A nanobody against a winged helix-turn-helix protein

The target was a winged helix-turn-helix domain-containing protein from Muribaculaceae, possibly represented here by a single domain. Computation supplied the structures and the verdict on whether each mutation strengthened, weakened or maintained binding; nothing was measured.

Target sequence: MCGTLNGTLNDTERVVLDFIQSSPGITANLLIEKTNKSVRTIRRSVKSLIDKNFVEYRGSKKTGGHYIVPESQK

Starting nanobody: QVQLQESGGGLVQAGGSLRLSCAASERSSSVDAMGWFRQAPGREREFLAQINLVLGHTYYAESVKDRTTISRDNAKNTVYLEMNNLNADDTGIYFCAASGTAKRMSVSSVKYWGQGTQVTVSS

Predicted structure:
């Protein structure tokens, strides 16, 4: 199952997506801590995931977090 | 380079169903979604459905969502379109499409097009 589900995602983007999927609402700070990547790397990866419509941010800057985009209704 | 090949078109009776296949020439790291458009004579290409190749999410045009299903077979790099209860307005060329993002496709955002397969609905 692994590898074949990455589409355009690079390795860091895949790892970030996995953390968001397993921990809905995860913050950028916790993503940085869990991945041991730089702030810049995480910011770029999250922005890429949002731009590609995999991830959305919900809530305020202080209390919000990252979520997998919801599947649209049929 | 990704090449898309549609199959399953042809003549269908009104009230019947179609099942189209789109085979991608290789699993590509340049696409995040595959989907279907159609073009009736004298009309513009119309979005029908797409599937997110990473998350499996599906999106449908409102006009066809009640009778249409998009699905995939990851092992074969193939996406399917099934549409039931066909009528004459469903006649046209059906195109497979692939995009580099998971956003809802538009004609301008499609990265790769198939050549199209004709579907003709007889009354």
């Amino acid at each position: 199952m692994c590898g074949t589900l990455n589409g355009t995602l690079n390795d860091t983007e895949r790892v970030v997506l996995d953390f968001i999927q397993s921990s809905p609402g995860i913050t950028a700070n916790l993503l940085i801590e869990k991945t041991n990547k730089s702030v810049r790397t995480i910011r770029r990866s999250v922005k890429s995931l949002i731009d590609k419509n995999f991830v959305e941010y919900r809530g305020s800057k202080k209390t919000g977090g990252h979520y997998i985009v919801p599947e649209s209704q049929k | 380079q990704v090449q898309l090949q549609e199959s399953g078109g042809g003549l269908v009776q009104a009230g019947g169903s179609l099942r189209l296949s789109c085979a991608a020439s290789e699993r590509s790291s340049s696409v995040d979604a595959m989907g279907w458009f159609r073009q009736a004579p004298g009309r513009e290409r119309e979005f029908l459905a797409q599937i997110n190749l990473v998350l499996g999410h599906t999106y449908y045009a409102e006009s066809v969502k009640d009778r249409t299903t998009i699905s995939r077979d990851n092992a074969k790099n193939t996406v399917y379109l099934e549409m039931n209860n066909l009528n004459a307005d469903d006649t046209g060329i059906y195109f497979c499409a692939a995009s580099g993002t998971a956003k809802r496709m538009s004609v301008s955002s499609v990265k790769y097009w198939g050549q199209g397969t004709q579907v003709t609905v007889s009354s």

Residues are numbered sequentially along each chain, without an antibody numbering scheme. In the starting model, D32 of the binder's CDR1 hydrogen-bonded to target T8, while R27 rested on target T4. Binder D32, V54, L55 and A102 gathered around F54, an aromatic residue in a target loop, and L55 also reached target I68. CDR3 met target K52 and N53. Binder H57, T58 and Y59 of CDR2, with framework Y60 and K65, lay along the target's C-terminal tail between V69 and K74.

Each candidate was compared with the reference, the best design up to that point, beginning with this one.

1. S28D placed a carboxylate in CDR1, where the serine had only grazed target G7. Computed binding went down sharply. No reliable pose emerged, and so faint an original contact did little to explain the result.

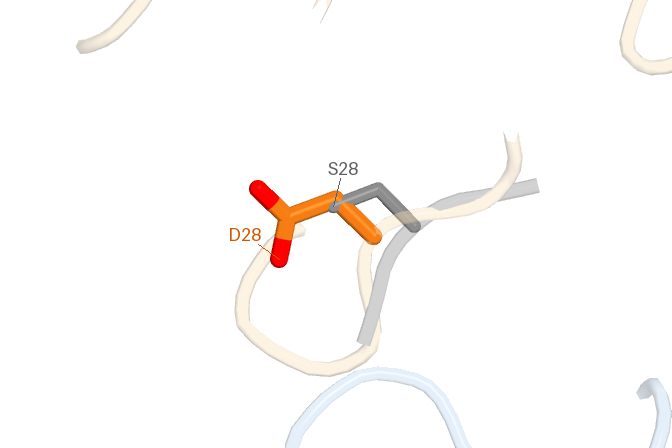
S28D overlaid on the reference pose, with no target residue near enough to draw; close-ups show the old side chain in gray, the new one in orange and target residues in blue. Each close-up shows one of several predicted models, with close polar atoms joined by dashes; some don't hold up in repeat predictions, and the text doesn't count them.

2. D32L replaced the CDR1 aspartate, which hydrogen-bonded to target T8, including its backbone, and packed against T8 and F54. The candidate ranked lower. Leucine lay against target L9, K52 and F54, while binder L55 exchanged target I68 for L17. A hydrocarbon side chain cannot form hydrogen bonds, and the new packing apparently failed to repay their loss.

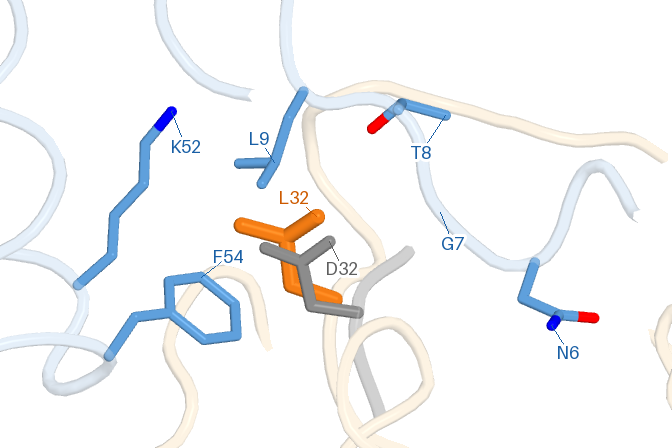
D32L with target N6, G7, T8, L9, K52 and F54.

3. L53W introduced a large indole into CDR2, where leucine had marginal contact with target L5. The mutation was predicted to be severely damaging. The complex could not be modelled with confidence; the ring may have been too bulky for this part of the loop.

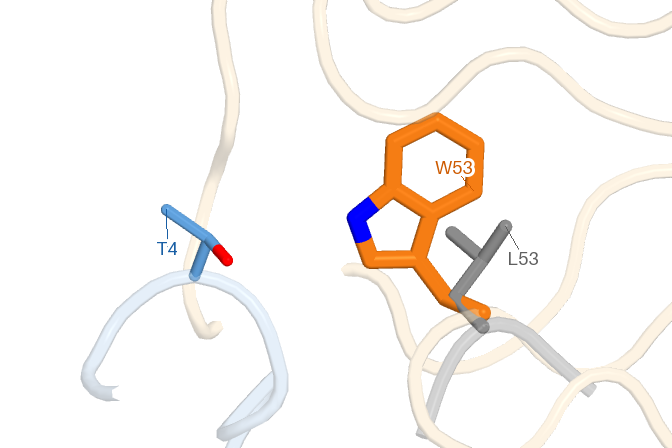
L53W overlaid on the reference pose, with target T4.

4. L53D exchanged the same leucine, at the fringe of target L5, for a short, charged residue. It underperformed badly in silico and gave no dependable pose. Bulk could not be the cause here, which suggested that the position also needed nonpolar character.

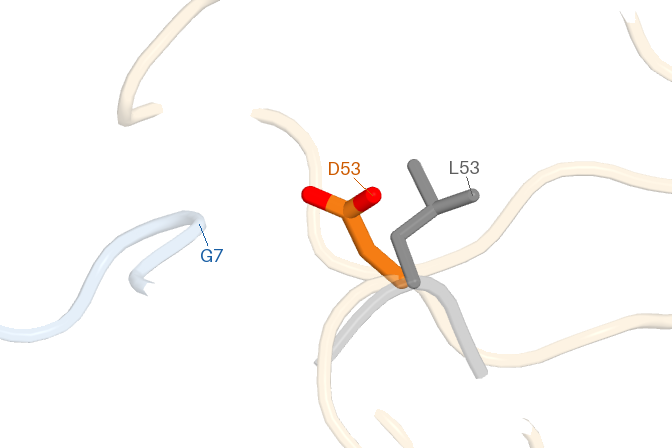
L53D overlaid on the reference pose, with target G7.

5. A102Y enlarged a CDR3 alanine that packed against target F54 and shared a backbone-to-backbone hydrogen bond with target K52. The candidate ranked far lower, and its placement was uncertain. Such a bond holds the chains close together, probably leaving room for a methyl group but not a phenol ring.

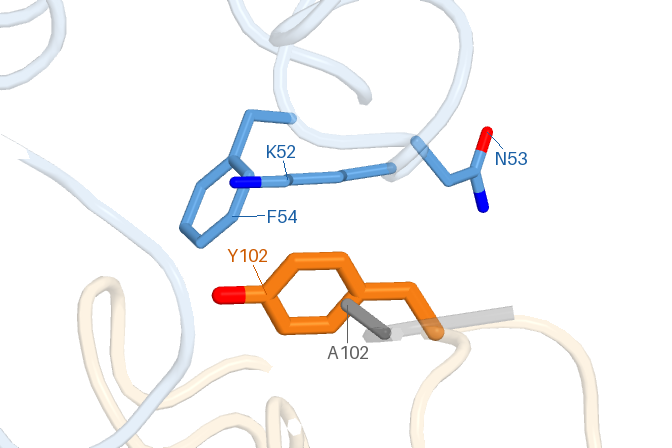
A102Y with target K52, N53 and F54.

6. S30N substituted an amide for a CDR1 serine that just brushed target T8. The mutation was predicted to be tolerated, with essentially no change, and the reference was retained. Asparagine touched T8 just as lightly, consistent with a peripheral site that accepted either small polar residue.

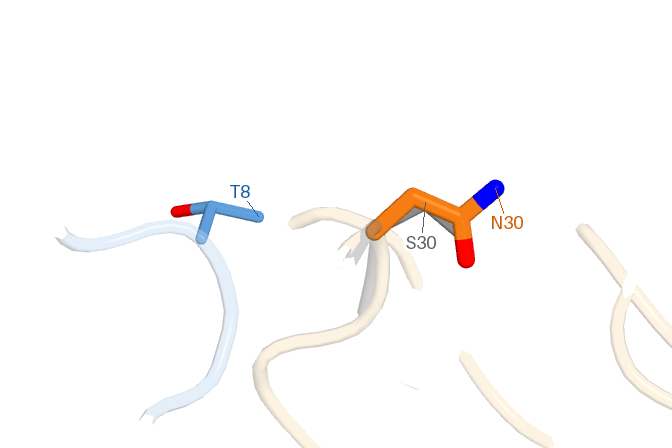
S30N with target T8.

7. T58S removed a methyl group from the CDR2 threonine, which hydrogen-bonded to target E71 through both backbone and side chain. Computed binding went up, and the candidate became the reference. Serine kept only the backbone bond to E71, but the backbone of framework T68 gained a hydrogen bond to target K74. The smaller side chain may have let the target's tail settle more favorably along the nanobody.

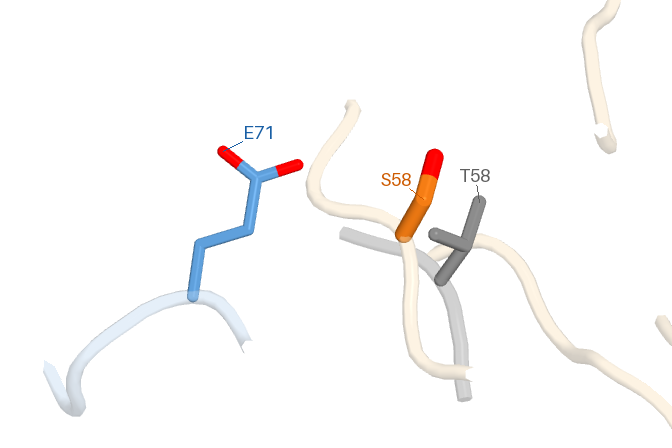
T58S with target E71.

8. H57M, made with S58 now in place, changed a CDR2 histidine that rested against target E71. The candidate fell far below the reference in silico and had no trustworthy pose. A flexible, nonpolar methionine was plausibly a poorer neighbor for glutamate than the compact, polar imidazole.

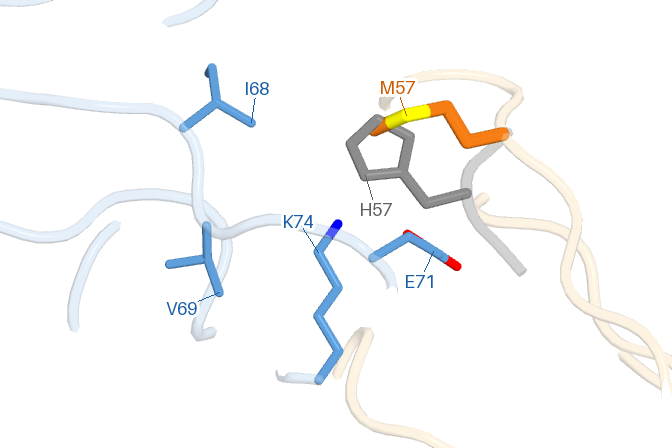
H57M with target I68, V69, E71 and K74.

9. L55F put an aromatic ring in place of the CDR2 leucine lying against target F54. It was predicted to be highly damaging, and the binding mode was left unresolved. Both residues are hydrophobic, so shape was the likelier problem: a rigid, flat ring may not have fitted where the branched leucine did.

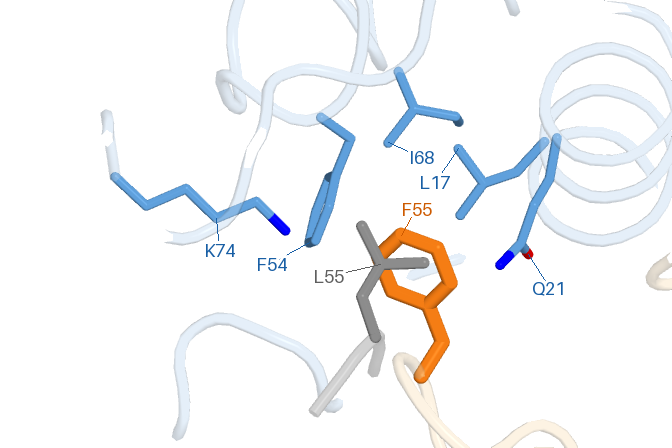
L55F with target L17, Q21, F54, I68 and K74.

10. D32N neutralized the binder aspartate that bonded to target T8 and touched F54, while keeping nearly the same shape. Computed binding dropped steeply, with no convincing pose. The amide replaces an accepting oxygen with a donor group, so the site probably depended on the carboxylate's charge or its pattern of acceptors.

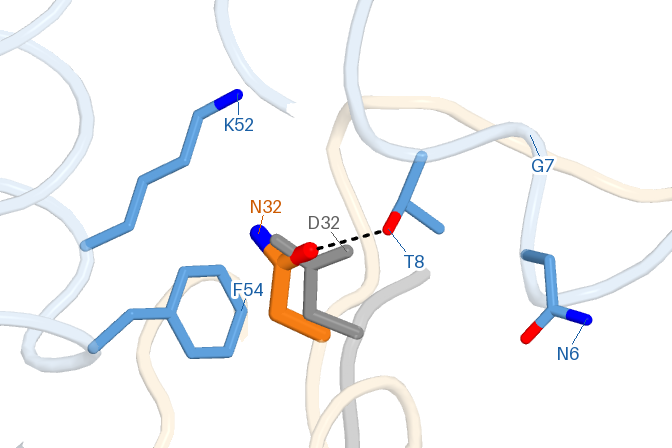
D32N with target N6, G7, T8, K52 and F54.

11. S58D added a negative charge to the binder position whose backbone bonded to target E71. The candidate ranked much lower and could not be positioned reliably. Repulsion from the glutamate was a reasonable explanation, since neutral serine and threonine had both been accommodated.

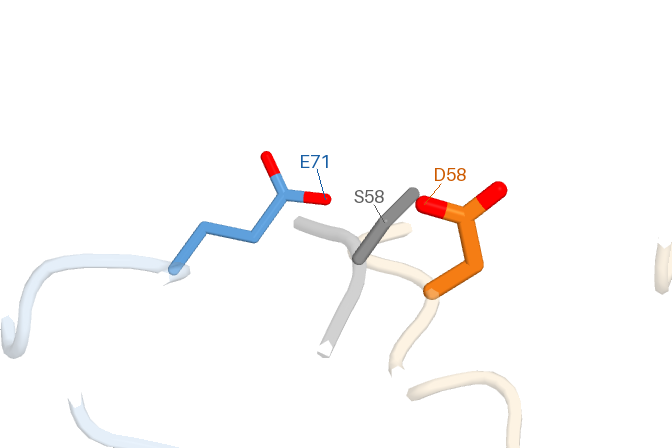
S58D with target E71.

12. D32L was made again, this time alongside S58, removing the aspartate that bonded to target T8 and packed on F54. It underperformed by a wide margin in silico. Unlike the earlier leucine candidate, it yielded no credible pose. The missing hydrogen bonds were again the likely cause, although the contacts did not explain the heavier penalty.

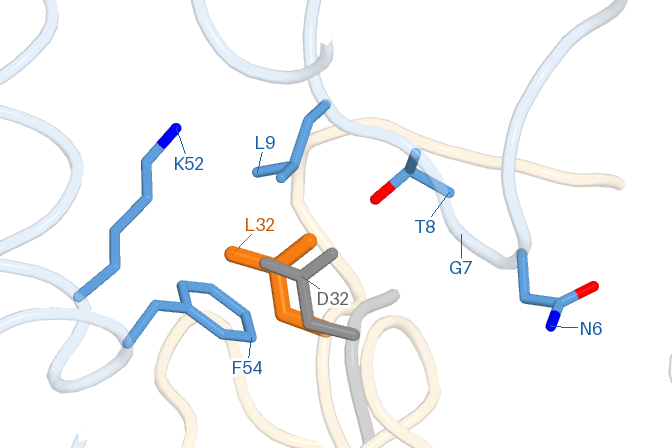
D32L in the S58 background, with target N6, G7, T8, L9, K52 and F54.

13. H57Y offered a larger aromatic ring in place of the binder histidine beside target E71. Computed binding went down markedly, and the modelled arrangement was unreliable. Taken with the methionine result, this suggested that histidine's particular size and polarity mattered, and that a ring alone was insufficient.

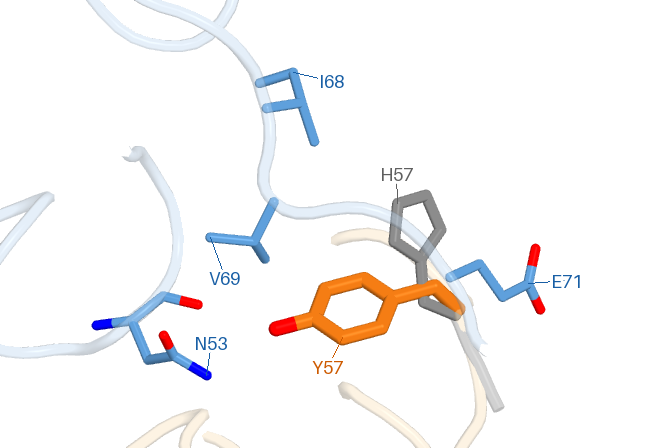
H57Y overlaid on the reference pose, with target N53, I68, V69 and E71.

14. L53V shortened the CDR2 leucine that skimmed target L5. The mutation was predicted to be strongly advantageous and joined S58 in a new reference. Valine itself still scarcely touched L5, but contacts changed farther along the chain. Binder S58 gained a backbone-to-backbone hydrogen bond with target S72, the backbone of binder Y60 also bonded to S72, and binder Y59 moved its packing from S72 to E71. The benefit was therefore probably indirect: a compact, nonpolar, beta-branched residue may have shaped CDR2 to meet the tail better, as tryptophan and aspartate presumably could not.

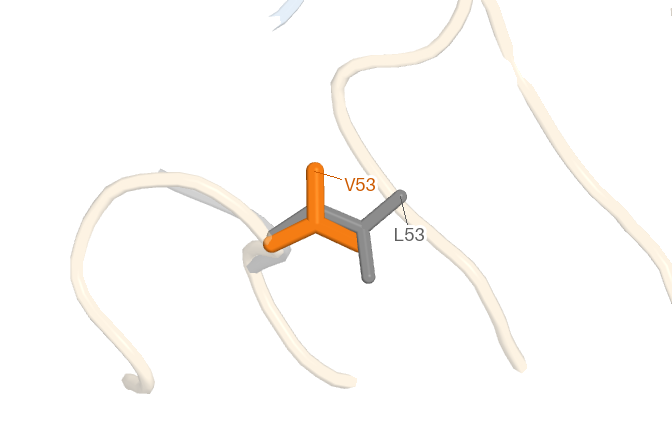
L53V, with no target residue close enough to be drawn.

15. D32W, made in the reference carrying V53 and S58, placed an indole where aspartate bonded to target T8 and met F54. The candidate ranked far lower and lacked a secure pose. As with leucine and asparagine, loss of the carboxylate was the probable cause, perhaps compounded here by crowding.

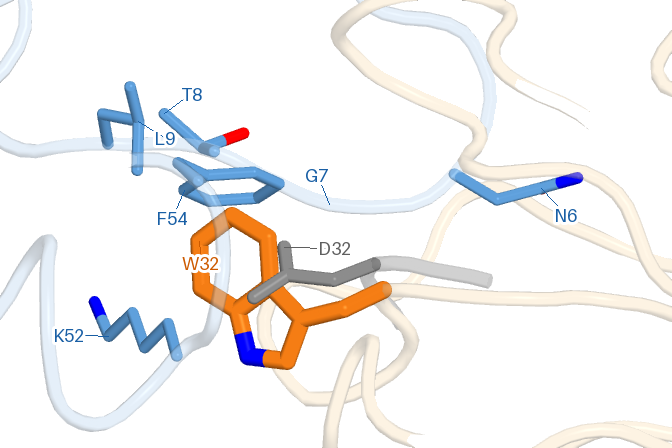
D32W with target N6, G7, T8, L9, K52 and F54.

16. N52I replaced a CDR2 asparagine that packed against target F54 with a branched hydrocarbon. The mutation was predicted to be very damaging, and no pose could be assigned with confidence. Although isoleucine might seem suited to a phenyl ring, the amide may have supported the loop's shape; the contacts alone did not settle this.

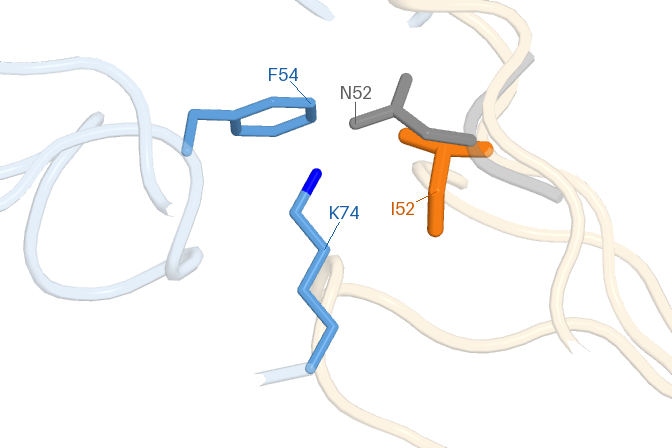
N52I with target F54 and K74.

The best design overall was candidate 14, which carried T58S and L53V. It ranked far above the start in computed binding and had a confidently predicted interface.

Final nanobody: QVQLQESGGGLVQAGGSLRLSCAASERSSSVDAMGWFRQAPGREREFLAQINVVLGHSYYAESVKDRTTISRDNAKNTVYLEMNNLNADDTGIYFCAASGTAKRMSVSSVKYWGQGTQVTVSS

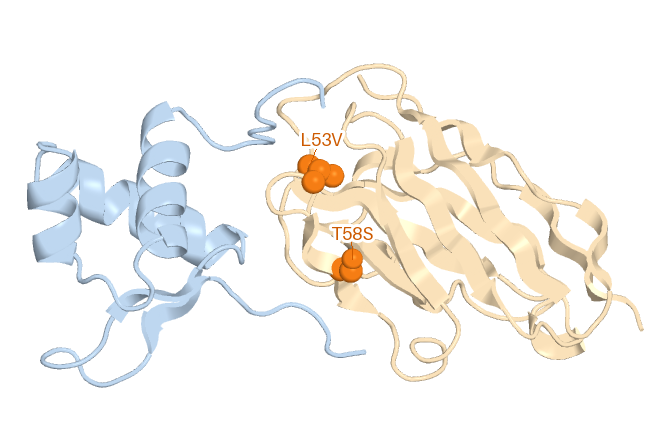
The whole final complex, with the target in pale blue, the binder in pale orange and the side chains that differ from the start as orange spheres.

The predictions favored a binder that surrounded target F54 with modestly sized side chains: N52, V54 and L55 from CDR2, A102 from CDR3 and D32 from CDR1. Binder D32 appeared to need its carboxylate for hydrogen bonding to target T8. Small A102 suited the backbone pairing with target K52, and aliphatic L55 reached both F54 and the helical L17 of the target.

Along the target's tail, from E71 to K74, the models favored hydrogen bonds largely involving backbone, made by binder S58 and framework Y60, K65, T68 and T69. Histidine was preferred at binder position 57, a small neutral serine at 58 and a compact hydrophobic valine at 53, while position 30 accepted serine or asparagine. The predictions argued against larger aromatic rings at binder positions 53, 55, 57 and 102, aspartate at 28, 53 or 58, aliphatic replacements for N52 or H57, and every tested replacement of D32.